Engineer: The target is a deaminase from Actinomycetes: MSSYLDFFAEFAVTGMVLGVGLGSRPDDWPGTLGDDFHEASWTDHHLVRQFGFIDANFHDGSGEWICDHVNVRPGQMHRFDDMVPKAIGIRYGSFPRRLPFEDVANRLVGAGVEIHHVSRMNMACLEEYWIPEGKVMFSLISEYQREDFPALRLDDVWTATTTTGVDLRAEQLTRYR

The starting minibinder is: PRFSISLNLEDLKNMTMEEIIDKVAEVSEFFGISPKNARKILRDIKKKSGSKEEFIDSVKRFLVSYFGIDFDFADLFQ

The two are predicted to dock like this:
Amino acid sequence: MSSYLDFFAEFAVTGMVLGVGLGSRPDDWPGTLGDDFHEASWTDHHLVRQFGFIDANFHDGSGEWICDHVNVRPGQMHRFDDMVPKAIGIRYGSFPRRLPFEDVANRLVGAGVEIHHVSRMNMACLEEYWIPEGKVMFSLISEYQREDFPALRLDDVWTATTTTGVDLRAEQLTRYR
Amino acid sequence: PRFSISLNLEDLKNMTMEEIIDKVAEVSEFFGISPKNARKILRDIKKKSGSKEEFIDSVKRFLVSYFGIDFDFADLFQ
């Protein structure tokens, strides 16, 4: 039996959405999530495709676009009824308006997945939890964002993203639970 | 429906800190952050930064943390 928590836990340990992730091409994503997406270009060499609350990011360093990170934005689930792509809703069922991090963490800990709190906060604001297995960083609403995001609560997940360029040092990481 | 937006962030190193803030805030709505909130956060980062180099490093962290954007930023600051 699959649920929305299985979706986030599977993303945390695989870095993938329905089997697509790093190394994929732009066309792989509509083939999986449908063709209702928004697109933006950061530079001539960077492209993002947004399928509801899921962003696929691509870099063109060699003449073809290759996915180099994936971002899932549960902080946006409250905004519109269609933030969850249909293919995701079919597989995992209904999604809530908010995602308390503790619910995902309970699922991950129950599956024996390592979680590390990151203490490198040189910016105000988001608390970070690192999942080495999937190379996924969870960013959570902290007290500094309460009035900026009134639909969310302390320790709700704002975003979960893959990162290949994370520069984490061992002294910055504390085993969580 | 498909929409396309060009952000044109290729010249960030030639921008003042306020110009960088304005550019990032222009596109923040695509990532679910109002331009007002993005400006508020980025101006706080600017106030806490002791140099443009430190500010740019903090903006890179902002992009990862709030937008989920984690690519090589070298092209943005050439």

Analyst: Every structure and effect on binding here is a computational prediction, not a measurement.

Engineer: Is the candidate with Pro1Arg, Phe30Tyr and Ile45Leu a gain, a loss or neutral for binding?

Analyst: A large predicted loss. In the parent, Phe30 in helix 2 rests against target His38, Ala40, Val48 and Gln50, while Pro1 and Ile45 make little contact. The added hydroxyl may crowd that patch, but the candidate cannot be placed reliably, so the cause is uncertain.

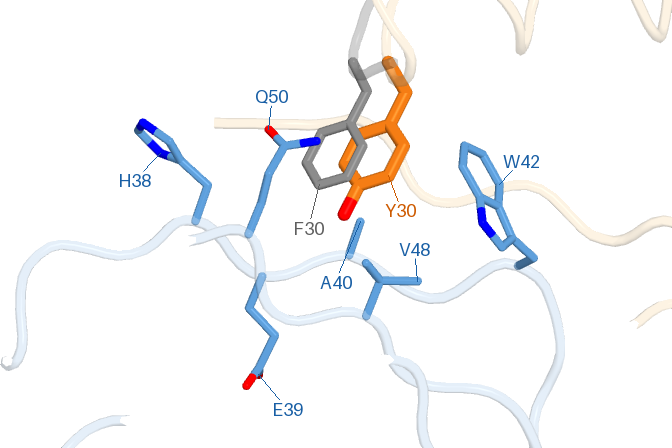
Phe30Tyr near target His38, Ala40, Val48 and Gln50, with the old side chain gray, the new one orange and target residues blue. The close-ups each come from a single predicted structure, whose polar contacts are dashed; the description keeps to bonds found in a majority of the models.

Engineer: Are Leu7Trp, Phe31Leu and Asp70Gln bad news for binding?

Analyst: Yes, predicted binding suffers badly. The parent's Leu7 and Phe31 lean on target Trp42, and its loop residue Asp70 hydrogen-bonds to target Thr163 and Thr164. Both patches change at once, and no dependable pose emerges to show which matters.

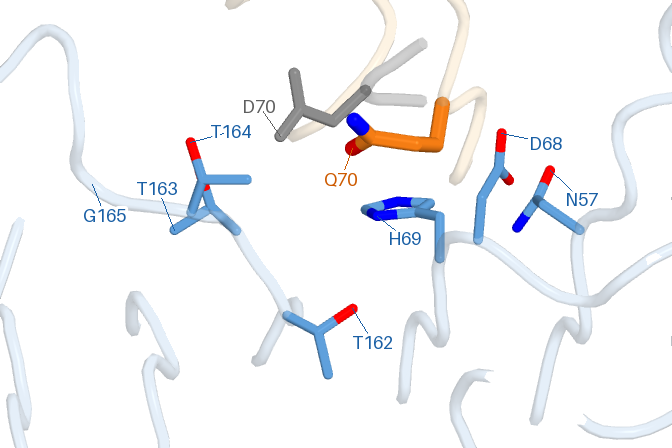
Asp70Gln near target His69, Thr163 and Thr164.

Engineer: Are Lys48Glu, Tyr66Trp and Asp75Glu predicted to strengthen or weaken binding?

Analyst: To weaken it greatly. Tyr66 in helix 4 hydrogen-bonds to target Gln145. Tryptophan still packs there but loses that bond, and the binder shifts. The other two positions are peripheral, so the bulkier ring is the likeliest cause.

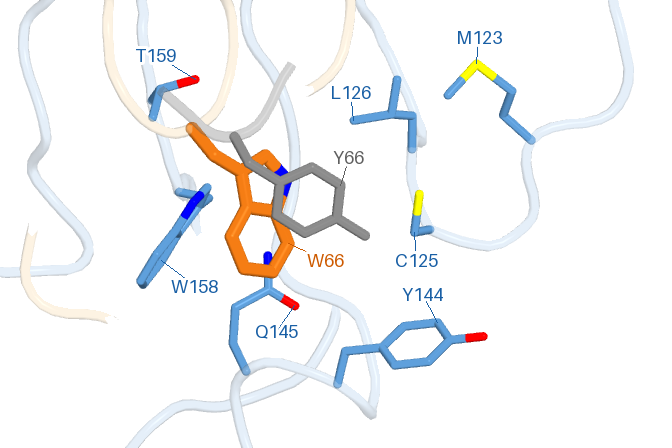
Tyr66Trp near target Leu126, Gln145 and Trp158.

Engineer: Do Arg61Trp, Gly68Asn and Asp72Tyr make a stronger binder than the parent?

Analyst: No, it is predicted to be far weaker, with no trustworthy placement. The parent's loop Gly68 makes backbone hydrogen bonds to target His69 and Thr161, perhaps in a shape that suits glycine. Added bulk at binder position 61, beside target Arg120, could also contribute.

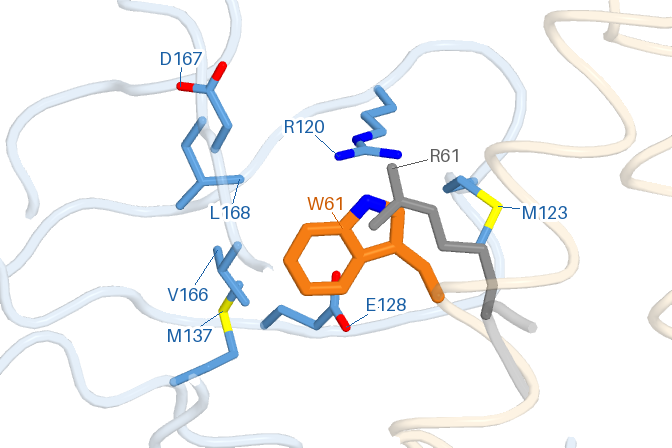
Arg61Trp near target Arg120, Met123 and Glu128.

Engineer: Gain, loss or neutral for Phe3Val, Ser58Phe and Phe67Leu?

Analyst: A large computed loss. The parent's Phe3, in the opening loop, lies against target His38, and its Phe67 backbone bonds to target Asn71. The candidate's position is too uncertain for contacts to explain the drop.

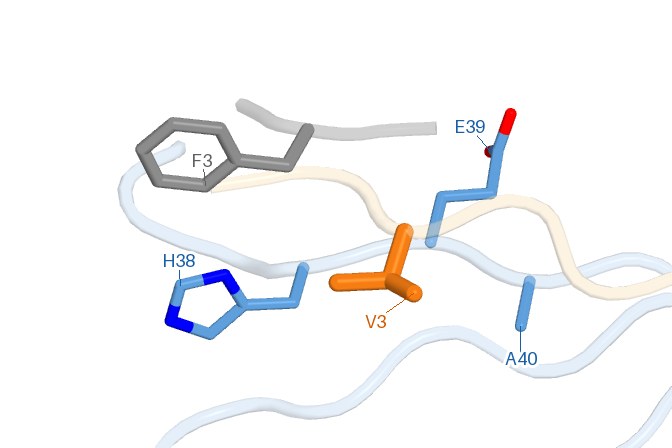
Phe3Val, laid onto the parent's pose, near target His38, Glu39 and Ala40.

Engineer: Do Ile41Met and Ser65Ala hurt binding?

Analyst: Yes, modelled binding suffers. Met41 in helix 3 newly reaches target Cys125 and Tyr144, and Ala65 in helix 4 stays against target Leu126. However, the binder moves, and its opening loop loses backbone bonds to target Glu39 and Ser41, which may outweigh the added packing.

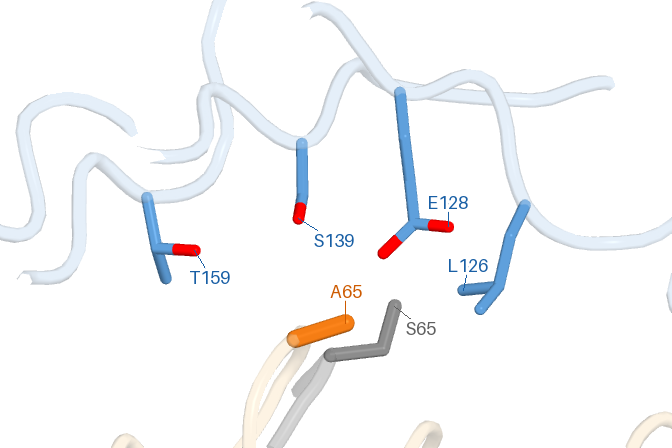
Ser65Ala near target Leu126, Ser139 and Thr159.

Engineer: Should Ile5Leu, Asn37Val and Ser65Ala strengthen or weaken binding?

Analyst: They are predicted to strengthen it, and this candidate becomes the parent. Binder position 5 moves its packing from target Ala40 to Trp42. In helix 3, Val37 gives up a hydrogen bond to target Asp148 but gains contact with target Tyr144. The binder's Ala65 backbone bonds to target Ser139. Covering the two aromatic rings plausibly helps, though no substitution is isolated.

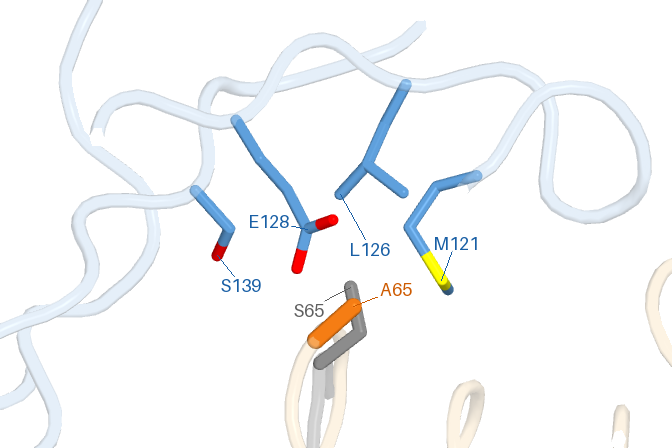
Ser65Ala near target Leu126, Glu128 and Ser139.

Engineer: Is the Glu54Gln and Ser58Gln candidate stronger than this parent?

Analyst: No, it is predicted to be equivalent, so the parent stays. Both helix 4 positions go from little or no contact to touching target Met123, and Gln58 bonds to the target backbone at Met121 and Met123. Those bonds may merely replace bonds to water.

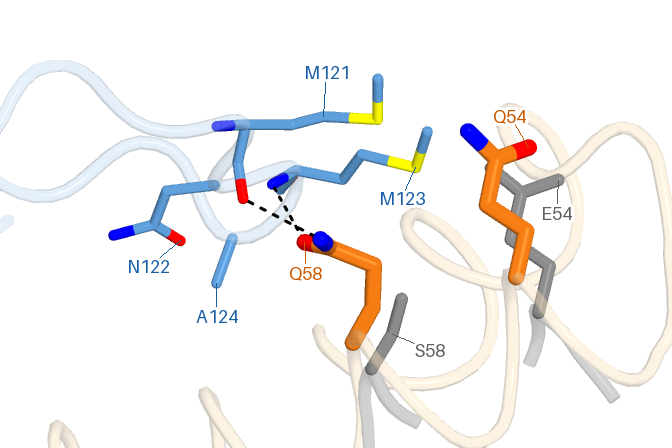
Ser58Gln and Glu54Gln near target Met121 and Met123.

Engineer: How would you label Ser4Arg, Leu5Arg and Phe31Leu: gain, loss or neutral?

Analyst: A large predicted loss. Binder Arg4 adds hydrogen bonds, but Arg5 loses leucine's contact with target Trp42. In helix 2, Leu31 still touches that ring, while Val27 comes away from it. Poorer nonpolar coverage of the tryptophan is a reasonable explanation.

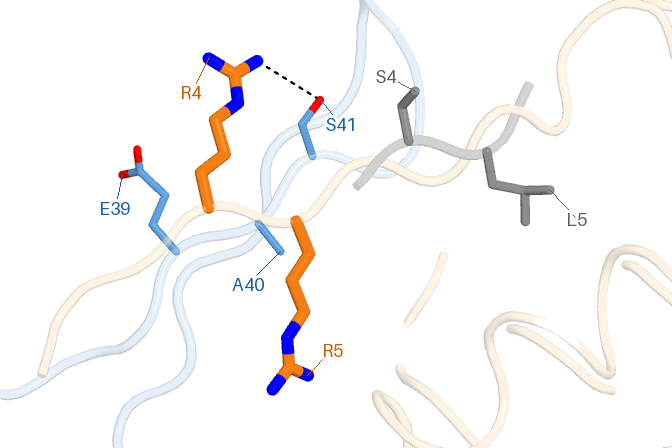
Leu5Arg and Ser4Arg near target Glu39, Ala40 and Ser41, with the parent laid onto the new pose.

Engineer: Are Arg2Lys, Ser4Ala and Tyr66Ile bad news?

Analyst: Yes, expected binding falls sharply. Binder positions 2 and 4 only graze the target either way. Ile66 keeps contact with target Leu126 but loses tyrosine's packing against target Gln145 and its hydrogen bonds to target Ala124 and Ser142. That suggests both ring and hydroxyl matter.

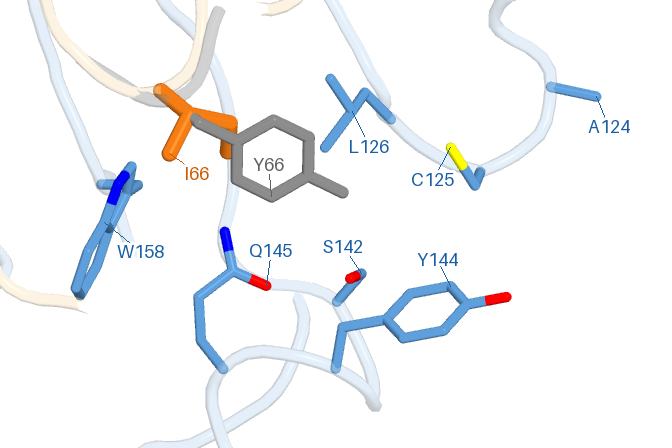
Tyr66Ile near target Ala124, Leu126, Ser142 and Gln145.

Engineer: Are Phe3Val, Phe31Tyr and Val64Leu predicted to strengthen or weaken binding?

Analyst: To strengthen it, and all three carry forward. Binder Tyr31 keeps an aromatic ring against target Trp42 and adds a hydrogen bond to it. The longer Leu64 in helix 4 settles against target Thr161. Binder Val3 pairs backbones with target Glu39, which also gains a salt bridge from binder Arg2. The credit may be shared.

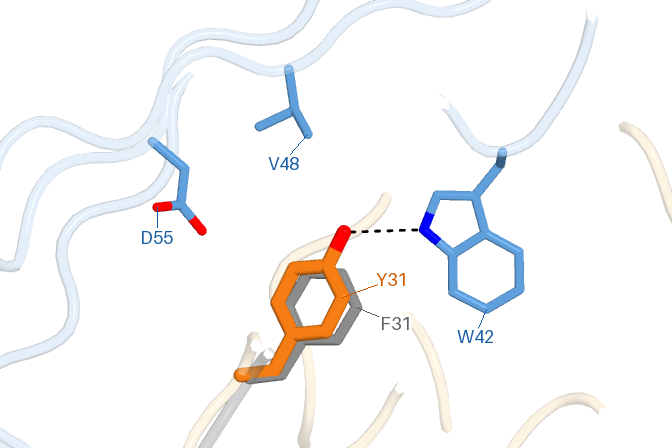
Phe31Tyr near target Trp42, Val48 and Asp55.

Engineer: Do Ile33Val, Ser58Phe and Arg61Gln give a stronger binder than the parent?

Analyst: No, computed binding is equivalent, and they are not kept. Loop residue Val33 draws back from target Trp158, and binder Phe58 meets target Met121 instead of Met123. Binder Gln61 removes a positive charge beside target Arg120. Small gains and losses may cancel.

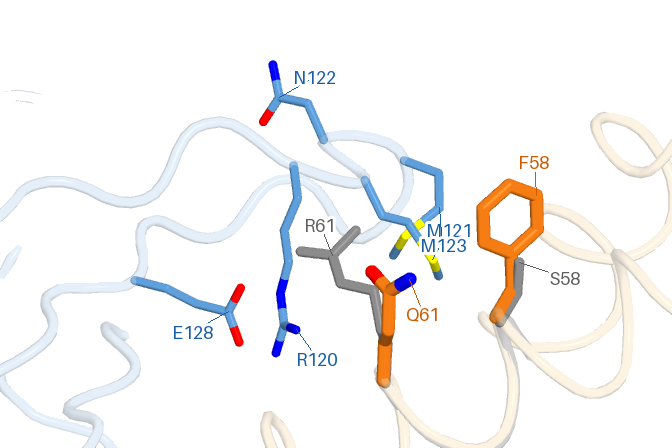
Arg61Gln and Ser58Phe near target Arg120, Met121 and Met123.

Engineer: Gain, loss or neutral for Phe73Leu and Ala74Val?

Analyst: A predicted gain, making this the parent. Neither helix 5 position has a lasting contact beforehand. Now Leu73 sits against target Asp68, His69 and Thr164, and Val74 against target His46, although binder Phe71 leaves that histidine. Together these branched side chains appear to extend the interface.

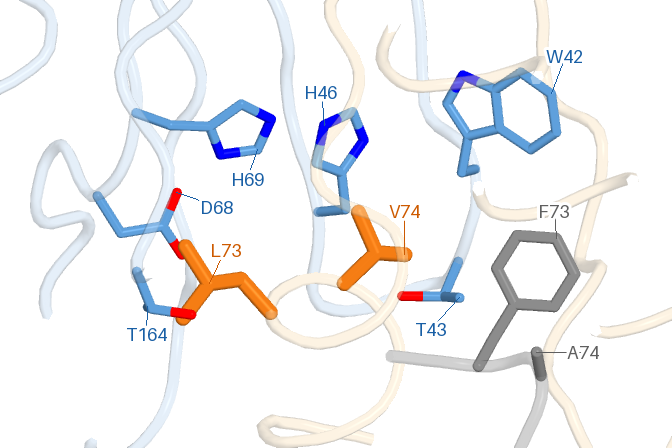
Phe73Leu and Ala74Val near target His46, Asp68, His69 and Thr164, with the parent laid onto the new pose.

Engineer: Do Tyr31Arg and Phe77Ala spell trouble for binding?

Analyst: Yes, predicted binding drops. Binder Arg31 gains a salt bridge to target Asp55, but loses the hydrogen bond to target Trp42 and approaches the positive target Arg73. Binder Val27 and Phe30 also lose contacts, while Ala77 still touches target His59. Repulsion and looser packing may cost more than the salt bridge provides.

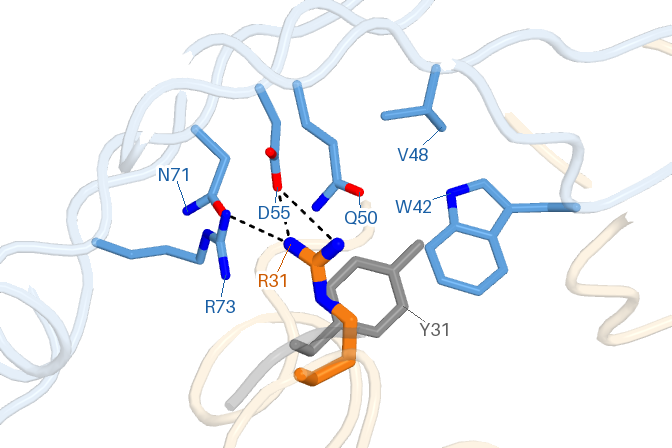
Tyr31Arg near target Trp42, Asp55 and Arg73.

Engineer: Would Val3Met, Leu7Thr and Ile33Arg strengthen or weaken binding?

Analyst: They are predicted to weaken it severely. In the parent's loops, Leu7 covers target Trp42 and Ile33 covers target Trp158. Polar replacements probably suit those rings poorly, but there is no reliable complex to confirm it.

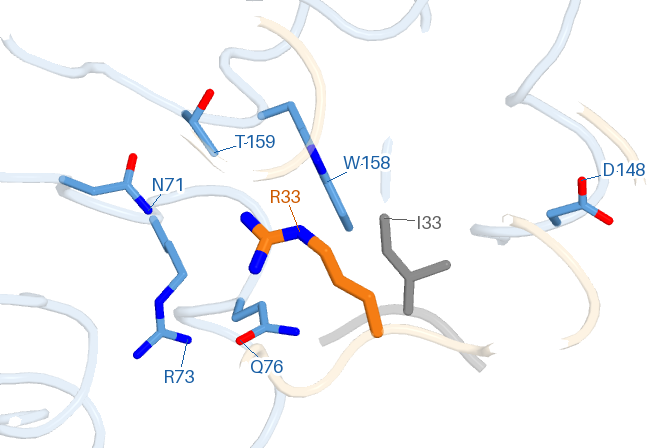
Ile33Arg near target Arg73, Asp148 and Trp158.

Engineer: Is the Pro1Arg, Lys40Leu and Lys48Gln candidate stronger than the parent?

Analyst: No, it is modelled as equivalent, and the parent stays. Leu40 in helix 3 loses lysine's salt bridge to target Glu147 but remains against target Tyr144, suggesting that the bridge is dispensable. Binder positions 1 and 48 stay at the fringe.

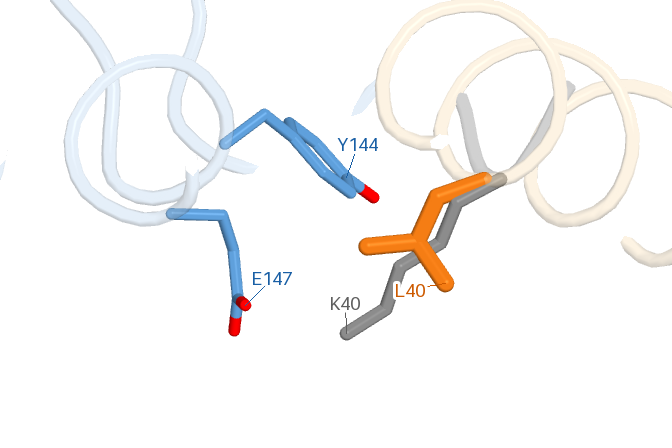
Lys40Leu near target Tyr144 and Glu147.

Engineer: Are Val3Arg, Ala65Val and Phe67Tyr a gain, a loss or neutral?

Analyst: A predicted loss. Binder Arg3 keeps its backbone bonds, Val65 adds packing against target Glu128 and Ser139, and Tyr67 stays on target Trp42. Binder Phe30 leaves target Glu39, but the contacts do not clearly explain the result.

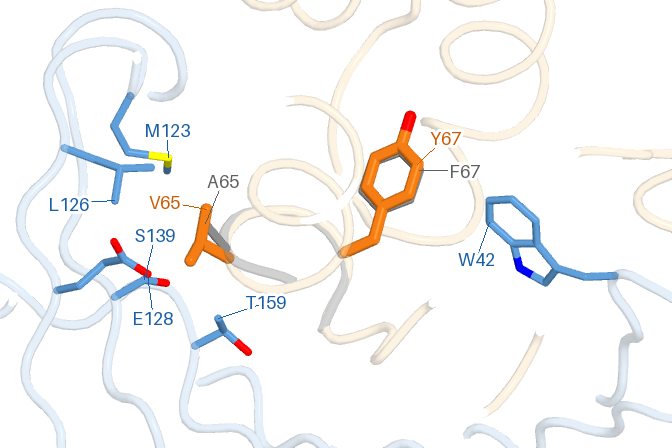
Ala65Val and Phe67Tyr near target Trp42, Leu126, Glu128 and Ser139.

Engineer: Are Arg2His and Ile41Met bad news for binding?

Analyst: No, the prediction is neutral, and neither is kept. Binder His2 trades a salt bridge with target Glu39 for a hydrogen bond to target Ser41. Binder Met41 rests on target Tyr144 as isoleucine does, so both look like even exchanges.

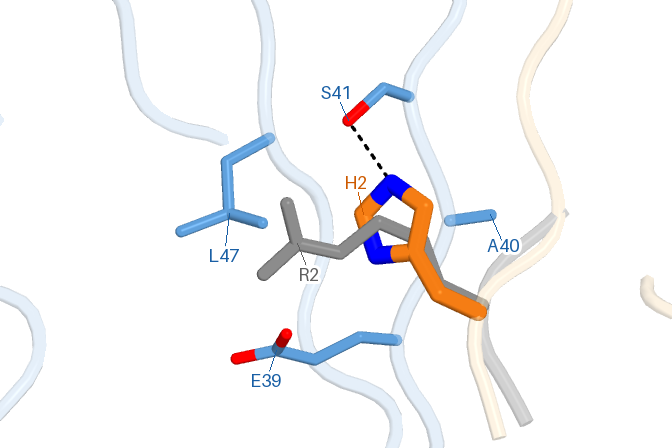
Arg2His near target Glu39, Ala40 and Ser41.

Engineer: Which design is best overall?

Analyst: The one carrying Phe3Val, Ile5Leu, Phe31Tyr, Asn37Val, Val64Leu, Ser65Ala, Phe73Leu and Ala74Val. It is predicted to bind far better than the start, with a confidently modelled interface: PRVSLSLNLEDLKNMTMEEIIDKVAEVSEFYGISPKVARKILRDIKKKSGSKEEFIDSVKRFLLAYFGIDFDLVDLFQ

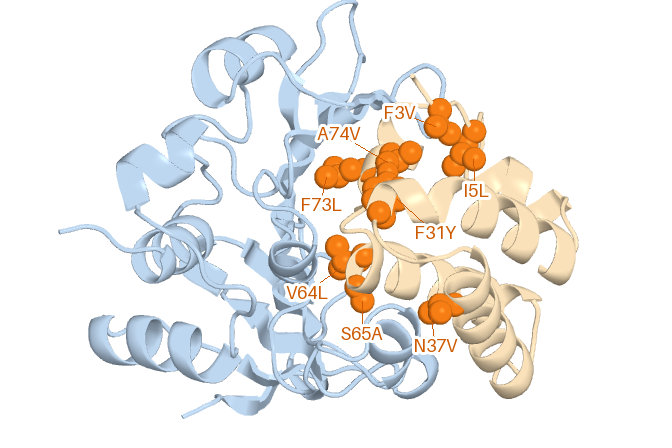
The final complex, with the target pale blue, the binder pale orange and side chains that differ from the start as orange spheres.

Engineer: What does this target want from a binder?

Analyst: The predictions favor nonpolar and aromatic side chains around target Trp42, supplied by binder Leu5, Leu7, Val27, Tyr31, Leu63, Phe67, Ile69 and Phe71. Alongside, the binder's opening loop pairs its backbone with target Glu39, Ser41 and Trp42, and its Phe30 covers target Ala40 and Val48.

They also favor tyrosine at binder position 66, where it both packs and hydrogen-bonds. Aliphatic side chains suit binder position 33 against target Trp158, positions 37 and 41 against target Tyr144, and positions 64, 73 and 74 near target Thr161, His69 and His46. The best design keeps a small Ala65 and the hydrogen-bonding Asp70.

The changes to avoid are replacing binder Tyr66, losing the aromatic ring at 31, and putting polar or charged residues at 5, 7 or 33. Changes to binder Phe30, Gly68 or Asp70 also deserve caution. These are inferences from grouped substitutions, but an extra hydrogen bond or salt bridge does not reliably improve predicted binding, especially when packing is lost with it.